The target was a DUF488 domain-containing protein from Rhodothermus marinus.

Target sequence: MVEQIFTIGVYGRDEESFFTALTQNKIDTFCDIRQRRGVRGRAYRFVNKNYLCQKLKALGIRYVHLKRLAPTKELRAIQQAADRKKSILKRQRTSLAPDFVESYKQVCLSGISPADIFRELPEDAKRIVFFCVEKDPRACHRSILTDWIQQKENIPVVHL

Starting minibinder sequence: MSEEEFLKADLKEEEEDLEDAYEEARDMYISLLLMRSELRAKNGASNEKKIKEVEQDMKEQKKEFASEIKDIQEEILELRRALQ

Predicted structure:
């Protein structure tokens, strides 16, 4: 049974600090909620699919790709338009547009429960992390997901 | 699943990732172009610093995208060879 939820981003971290955050928090299951499992930027290649999966396996951390929880192209376009209107670069974003938040809930979360998500994890998953690339969880769908889970389940969340 | 079926599934995923990478880069670059155009039109001289930030981000995005595409294309090539 999932007892603790974390979130983590990669921007602003190096490889050592990223994986140390996982092991120090005794995370047993890594939930990748990206549409595409690659990141632009040479400094962040350690979260590209093949290397990431190999590294997590070596650390004894199970990897699950929860693609259904990733924003679609259409959802990302909503946020891009909002960013352009405010002249905000993607890496400067500190919040998500209300239209994006509502559309993400309708597209990715409607019709399911947190139990449906947890059923996709290893049966003994206890300390899980939701991963996407953004530095600030307030600028990332991982915060929408974890807020929604907390509305339905009494599971503590820590944004690393 | 057979080795061949596993390799075909991996290849399909890499091909989808390549398509997604191109689409994401195109959408990001178009958004940056539009942002620069709006900054020039509305408050041109007063927005010079922000315009330079947008132009620098365009350059960085292009460089990083080229590296990402090369990596994905190399994976696709390796998977296709393995399926021969």
């Amino acid at each position: 049974m999932v007892e603790q939820i974390f979130t983590i981003g990669v921007y602003g971290r190096d490889e050592e600090s990223f994986f140390t955050a996982l092991t120090q928090n005794k995370i047993d299951t890594f939930c990748d909620i990206r549409q595409r499992r690659g990141v632009r930027g040479r400094a962040y290649r350690f979260v590209n699919k093949n290397y990431l999966c190999q590294k997590l396996k070596a650390l004894g951390i199970r990897y699950v790709h929860l693609k259904r929880l990733a924003p679609t192209k259409e959802l990302r376009a909503i946020q891009q338009a909002a960013d352009r209107k405010k002249s905000i670069l993607k890496r400067q974003r500190t919040s998500l547009a209300p239209d994006f938040v509502e559309s993400y809930k309708q597209v990715c979360l409607s019709g399911i429960s947190p139990a449906d998500i947890f059923r996709e994890l290893p049966e003994d998953a206890k300390r899980i992390v939701f991963f996407c690339v953004e530095k600030d969880p307030r600028a990332c769908h991982r915060s929408i997901l974890t807020d929604w889970i907390q509305q339905k389940e009494n599971i503590p969340v820590v944004h690393l | 699943m057979s080795e061949e079926e596993f390799l075909k599934a991996d290849l399909k995923e890499e091909e989808e990732d390549l398509e997604d990478a191109y689409e994401e880069a195109r959408d990001m670059y178009i958004s940056l172009l539009l942002m620069r155009s709006e900054l020039r039109a509305k408050n041109g001289a007063s927005n010079e610093k922000k315009i330079k930030e947008v132009e620098q981000d365009m350059k960085e995005q292009k460089k990083e995208f080229a590296s990402e595409i090369k990596d994905i294309q190399e994976e696709i090539l390796e998977l296709r060879r393995a399926l021969q």

All the structures and binding effects described here were computed, and none was measured.

## Mutant 1: position 24

With E to D at position 24, predicted recognition of the target was poorer than in the starting design, which remained the incumbent. On the binder's first helix, E24 had formed salt bridges with the target's R36 and R76. Aspartate keeps the charge but is one carbon shorter. Reach may have mattered in this setting, but the mutant could not be placed reliably enough to tell.

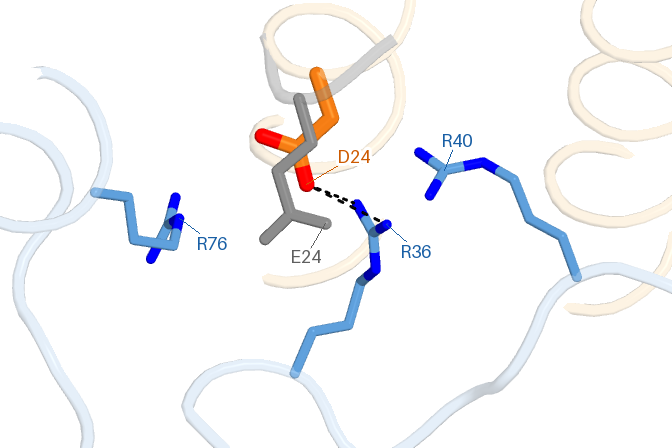
E to D at position 24 near target R36, R40 and R76, with the old side chain gray, the new one orange and the target's residues blue. These views use one predicted model apiece and draw its polar contacts as dashes; some don't hold up in repeat predictions, and the text doesn't count them.

## Mutant 2: positions 31 and 65

Together, S to N at position 31 and F to H at position 65 greatly strengthened the predicted association. On the first helix, S31 had only grazed the target's Q80 and R84, whereas N31 hydrogen-bonded to both. On the second, F65 had hardly reached target R40, whereas H65 packed against it and made a hydrogen bond.

The binder's D20 also gained salt bridges to target R36 and R76, while its M28 lost contact with target K90. Better-matched polar groups probably helped, though neither substitution could be credited alone. Both entered the incumbent.

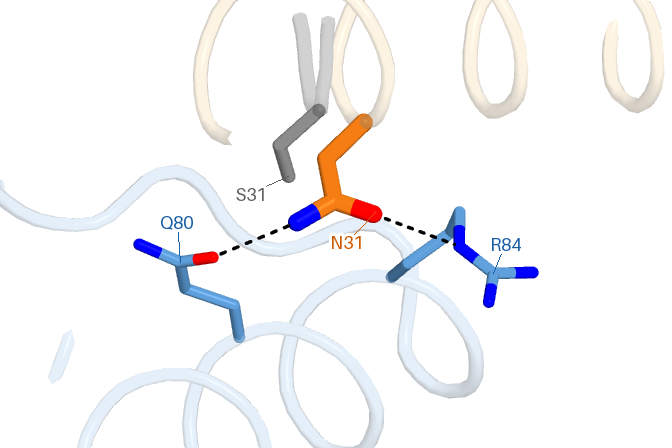
S to N at position 31, with target Q80 and R84.

## Mutant 3: position 64

E to Q at position 64 was predicted to weaken binding sharply. On the second helix, E64 had rested against the target's R40 and formed a salt bridge with R91. No dependable pose emerged for the mutant. Glutamine is nearly the same shape but neutral, suggesting that negative charge mattered beside these arginines. The incumbent kept E64.

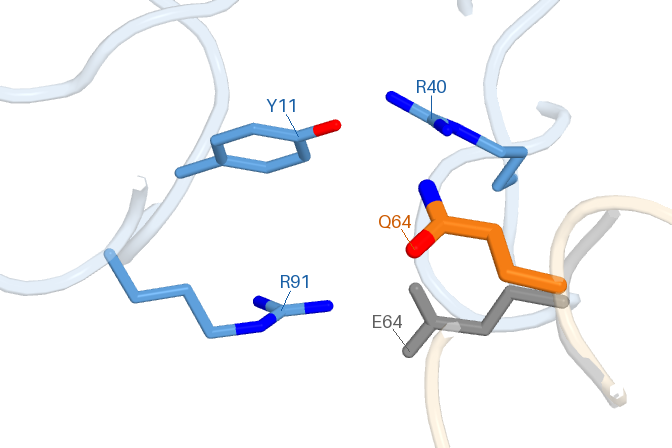
E to Q at position 64, laid onto the earlier design's pose, with target Y11, R40 and R91.

## Mutant 4: positions 21 and 71

A to I at position 21 plus D to H at position 71 came out about equivalent to the incumbent in predicted binding. I21 lay against the target's R36, as alanine had. On the second helix, H71 gave up the aspartate's salt bridge to target R45 and found no lasting partner. That bridge seemed dispensable, unless the isoleucine made up for it. Neither substitution was kept.

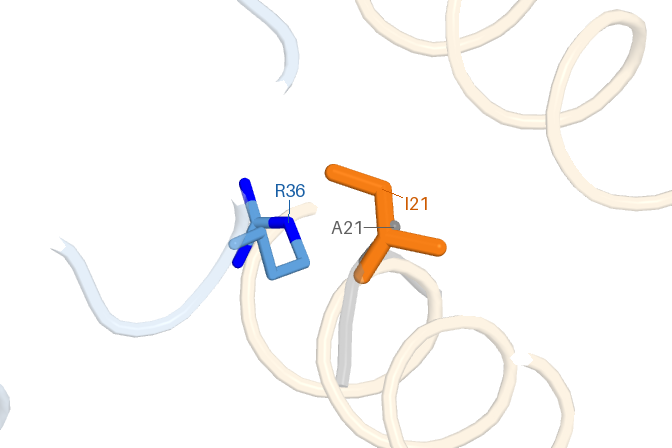
A to I at position 21, with target R36.

## Mutant 5: position 20

With D to S at position 20, modelled recognition was far poorer than in the incumbent. From the first helix, D20 had packed against the target's R36 and paired with the charges of R36 and R76. The small, neutral serine only brushed R36, and the binder's A21 lost its contact there too. A new salt bridge from binder E13 to target K49 did not compensate. Position 20 appeared to need its carboxylate, and D20 stayed.

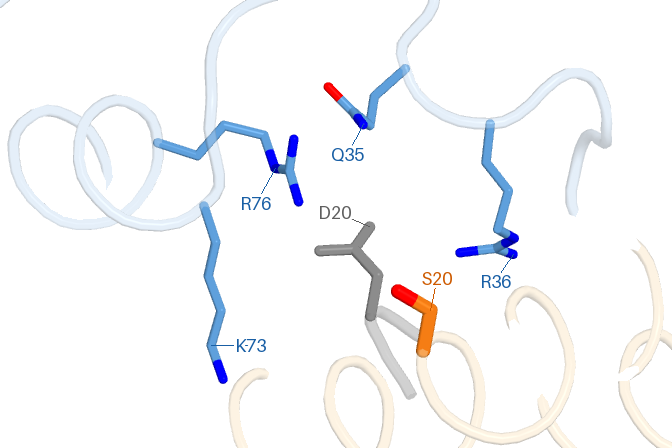
D to S at position 20, with target Q35, R36, K73 and R76.

## Mutant 6: positions 21 and 23

Combining A to F at position 21 with E to K at position 23 greatly weakened the predicted association. A21 had sat against the target's R36, and E23 had formed a salt bridge with target K73. The mutant's placement was uncertain. A bulky ring may have crowded R36, or the new lysine may have repelled K73. The pair was discarded.

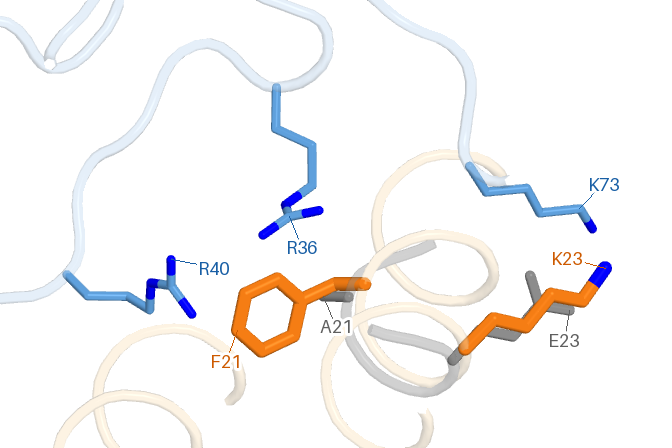
A to F at position 21 and E to K at position 23, laid onto the earlier design's pose, with target R36, R40 and K73.

## Mutant 7: positions 23 and 35

E to F at position 23 with M to N at position 35 was predicted to weaken binding severely, and gave no trustworthy pose. Phenylalanine removed the charge facing the target's K73. Farther along the first helix, M35 had packed against target R84 and S87, a fit that a shorter, polar asparagine might not reproduce. Either could have been responsible, and the incumbent stood.

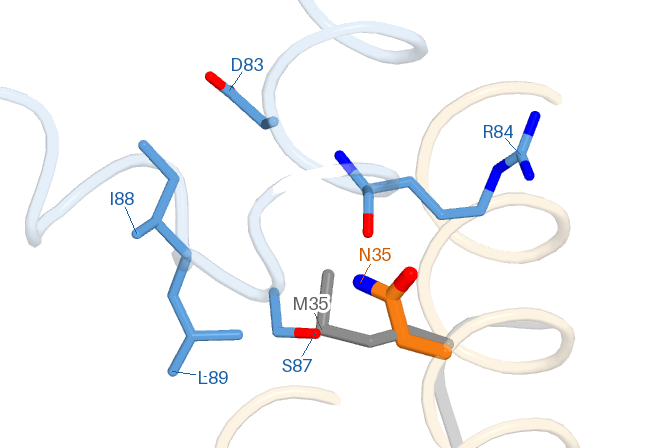
M to N at position 35, laid onto the earlier design's pose, with target D83, R84, S87, I88 and L89.

## Mutant 8: position 67

S to Y at position 67 gave much stronger predicted binding than the incumbent. On the second helix, serine had hydrogen-bonded to the target's R45. Tyrosine instead lay along the target loop of V39, R40, G41 and R42. Glycine leaves backbone exposed, which probably suited a broad, flat ring.

The binder also gained packing from E24 to target R76 and from D57 to target R91, plus a salt bridge from E68 to target R40. This mutant became the incumbent.

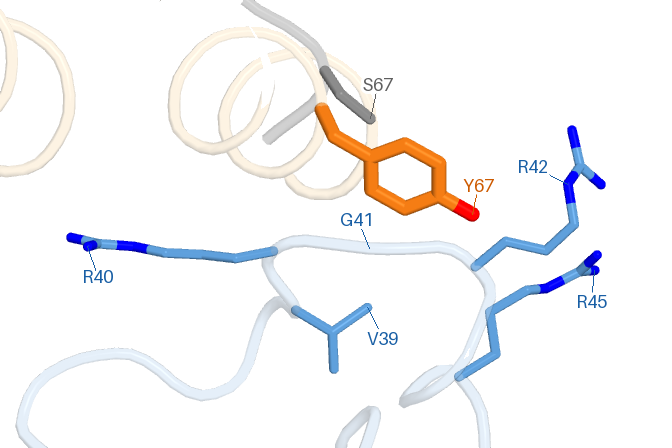
S to Y at position 67, with target V39, R40, G41, R42 and R45.

## Mutant 9: positions 50 and 68

With K to H at position 50 and E to T at position 68, both on the second helix, predicted recognition was far poorer than in the incumbent. K50 had hydrogen-bonded to the target's Q92 and the backbone of S87. E68 had formed salt bridges with target R36 and R40, packed along G38 to R40, and made a backbone hydrogen bond with V39.

The mutant had no reliable pose. Both replacements were shorter, and threonine lacked the charge, so either site could have suffered. Neither was kept.

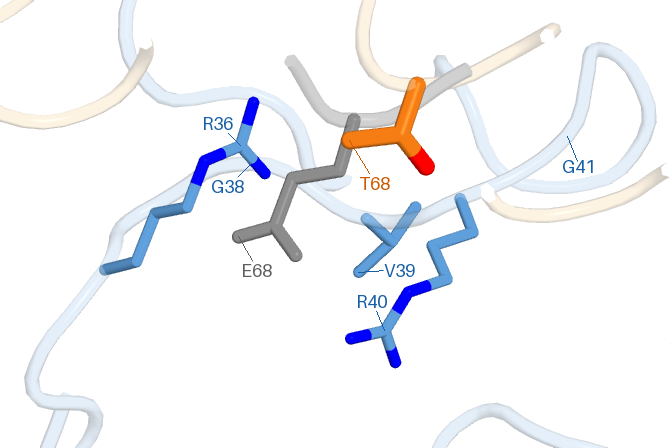
E to T at position 68, with target R36, G38, V39, R40 and G41.

## Mutant 10: position 64

Tried on the incumbent carrying Y67, E to Q at position 64 again greatly weakened the predicted association and left the pose unresolved. Here E64 had only packed against the target's R40, so a lost salt bridge could not explain the result. Longer-range attraction to the positive surface was a plausible reason in both mutants. E64 stayed.

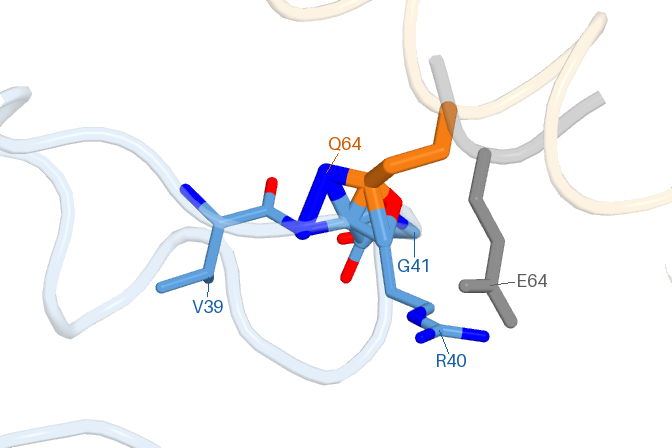
E to Q at position 64, with target V39, R40 and G41.

## Mutant 11: positions 24 and 78

E to D at position 24 with E to R at position 78 was predicted to improve binding. D24 preserved the glutamate's salt bridges to the target's R36, R40 and R76, while its packing shifted from R76 to R36. Late in the second helix, E78 had lacked a steady partner, but the longer R78 hydrogen-bonded to target N50.

The same aspartate had fared worse in the starting design, so the gain could have come from R78, the changed surroundings or both. The pair joined the incumbent.

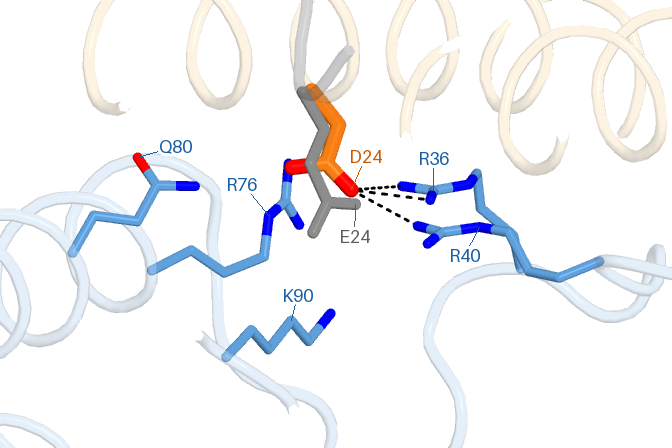
E to D at position 24, with target R36, R40, R76, Q80 and K90.

## Mutant 12: positions 23 and 75

E to K at position 23 plus E to L at position 75 came out far weaker than the incumbent in predicted binding. K23 still touched the target's K73, but like charges replaced a salt bridge. On the second helix, E75 had paired with target K49 and hydrogen-bonded to N50, whereas leucine merely skimmed N50.

Binder D27 picked up a salt bridge to target K73, but other first-helix contacts slipped. Removing acids opposite lysines probably hurt, and the mutant was dropped.

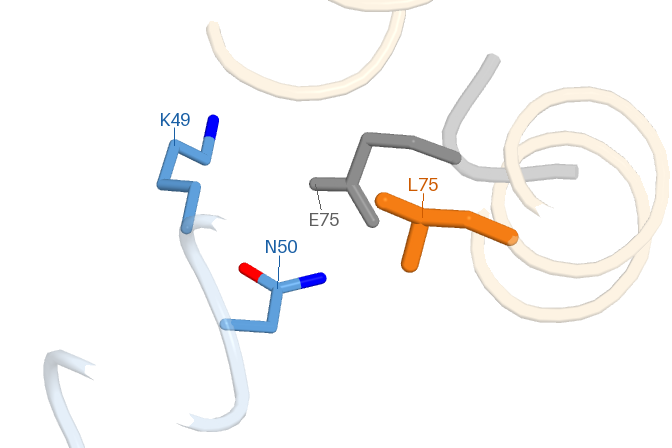
E to L at position 75, with target K49 and N50.

## Mutant 13: positions 23 and 24

With E to L at position 23 and D to T at position 24, computed recognition fell far below the incumbent's. L23 lost touch with the target's K73. T24 only grazed target R36, giving up the salt bridges to R36, R40 and R76. The binder's E13 and D17 also let go of target K67. The lost charge at 24 looked the likelier cause, though it was not isolated. Both acids stayed.

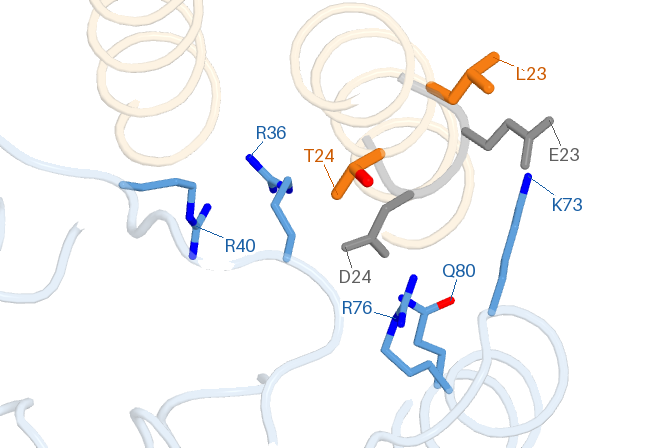
D to T at position 24 and E to L at position 23, with target R36, R40, K73, R76 and Q80.

## Mutant 14: positions 17 and 34

D to S at position 17 with L to M at position 34 did not appreciably alter the predicted association. On the first helix, S17 kept the packing against target R36 but lost the salt bridge to K67. M34 leaned on target R84, as leucine had. Among other shifts, binder D10 and E14 gained salt bridges to target K49 and R37, respectively, perhaps offsetting the loss. The incumbent was retained.

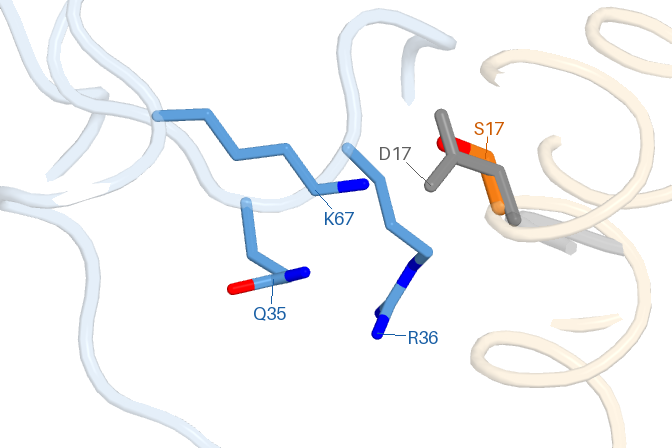
D to S at position 17, with target Q35, R36 and K67.

## Mutant 15: position 23

E to Q at position 23 was predicted to leave binding about as it was. Glutamine traded the salt bridge to the target's K73 for simple packing. That bridge therefore seemed optional. The earlier losses involving position 23 may have come from the accompanying substitutions, or from positive or hydrophobic side chains suiting this spot less well. The incumbent kept E23.

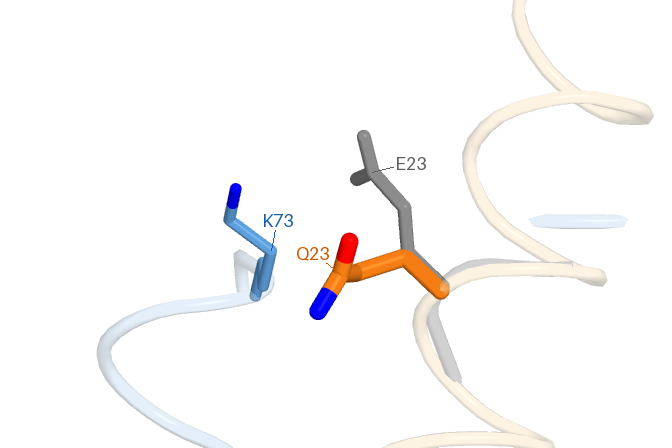
E to Q at position 23, with target K73.

## Mutant 16: positions 24 and 67

D to M at position 24 plus Y to I at position 67 gave far weaker predicted binding than the incumbent. M24 packed against the target's R76 but could form none of the aspartate's salt bridges. I67 made no lasting contact where tyrosine had covered target V39 to R42. Binder E64 and H65 gained polar contacts with target R40, apparently too little to replace the charge and the ring. Neither substitution was adopted.

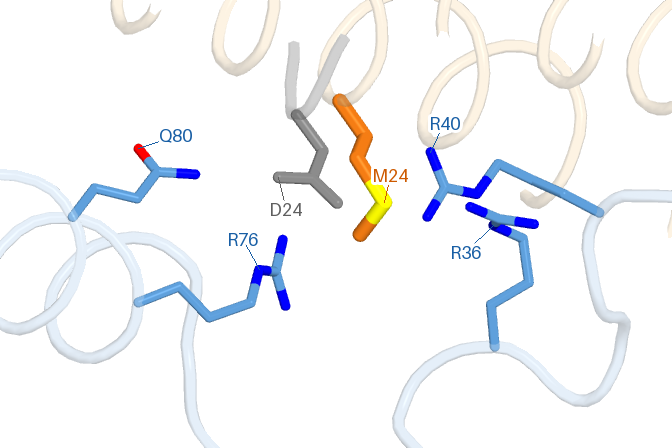
D to M at position 24, with target R36, R40, R76 and Q80.

## Mutant 17: positions 21 and 50

With A to G at position 21 and K to R at position 50, predicted recognition roughly equalled the incumbent's. Glycine gave up most of the contact with the target's R36. R50 no longer packed against target S87 but preserved the hydrogen bonds to its backbone and to Q92, suggesting that either long, basic side chain could serve. The incumbent was unchanged.

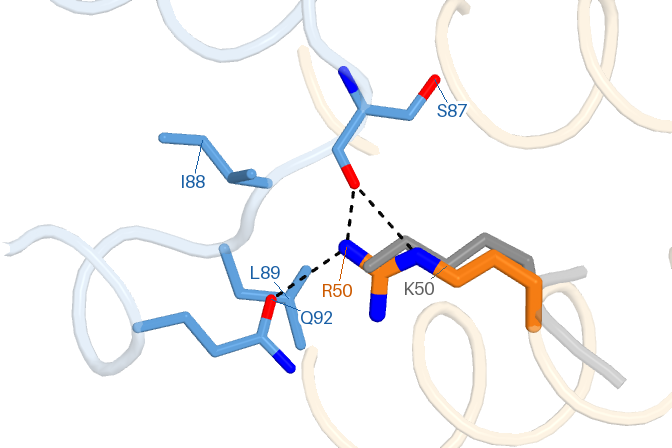
K to R at position 50, with target S87, I88, L89 and Q92.

## Mutant 18: position 26

R to A at position 26 made no real difference to the predicted association. Neither side chain at this first-helix position held a steady contact with the target, which probably explained the tolerance. Binder N31 lost its packing against target Q80 and R84 but still hydrogen-bonded to Q80. The substitution was not kept.

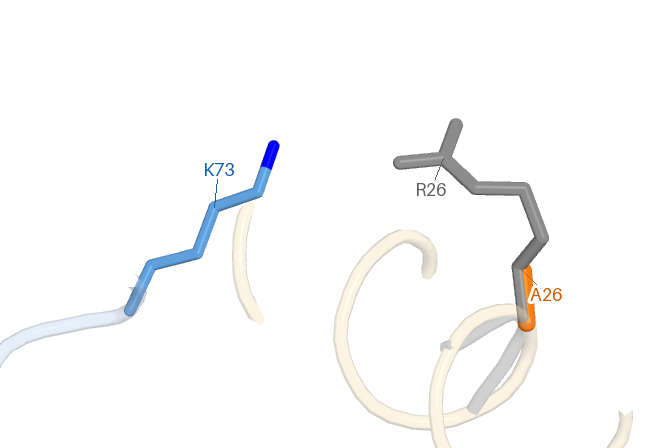
R to A at position 26, with target K73.

## What this target wants

The best design overall was mutant 11, carrying D24, N31, H65, Y67 and R78. Its modelled interface was confident, and its predicted binding was far stronger than the starting design's.

Final sequence: MSEEEFLKADLKEEEEDLEDAYEDARDMYINLLLMRSELRAKNGASNEKKIKEVEQDMKEQKKEHAYEIKDIQEEILRLRRALQ

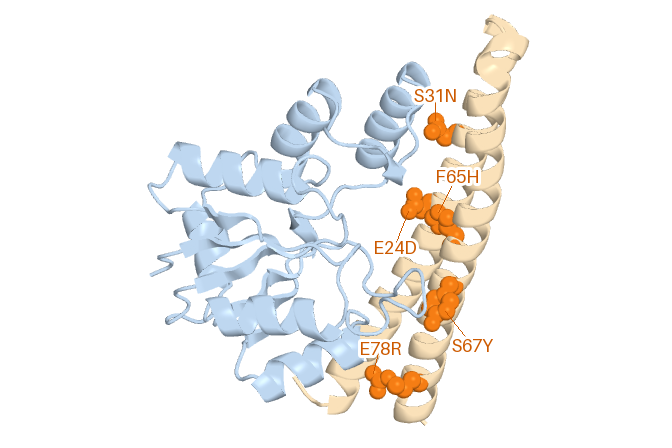
The whole final complex, with the target pale blue, the binder pale orange and the side chains that differ from the start as orange spheres.

Above all, the predictions favored acidic side chains facing the target's R36, R40 and R76. The clearest evidence came from binder D20 and E64, where neutral replacements alone were very costly. Paired substitutions also supported acids at 24 and 68, and at 75 opposite target K49.

They also favored a tyrosine at binder position 67, lying along the target's V39 to R42 loop. The binder's polar N31 near target Q80 and R84, H65 beside R40, and R78 reaching N50 all belonged to favorable pairs, though none was tested alone. Packing from binder M35 and a long basic residue at 50 looked worth preserving near target S87.

Binder positions 17, 26, 34 and 71 tolerated the changes tried, as did 23 with glutamine. The predictions argued against neutralizing the central acids or giving up the ring at 67 and, less certainly, against a bulky aromatic at 21 or a positive charge facing the target's K73.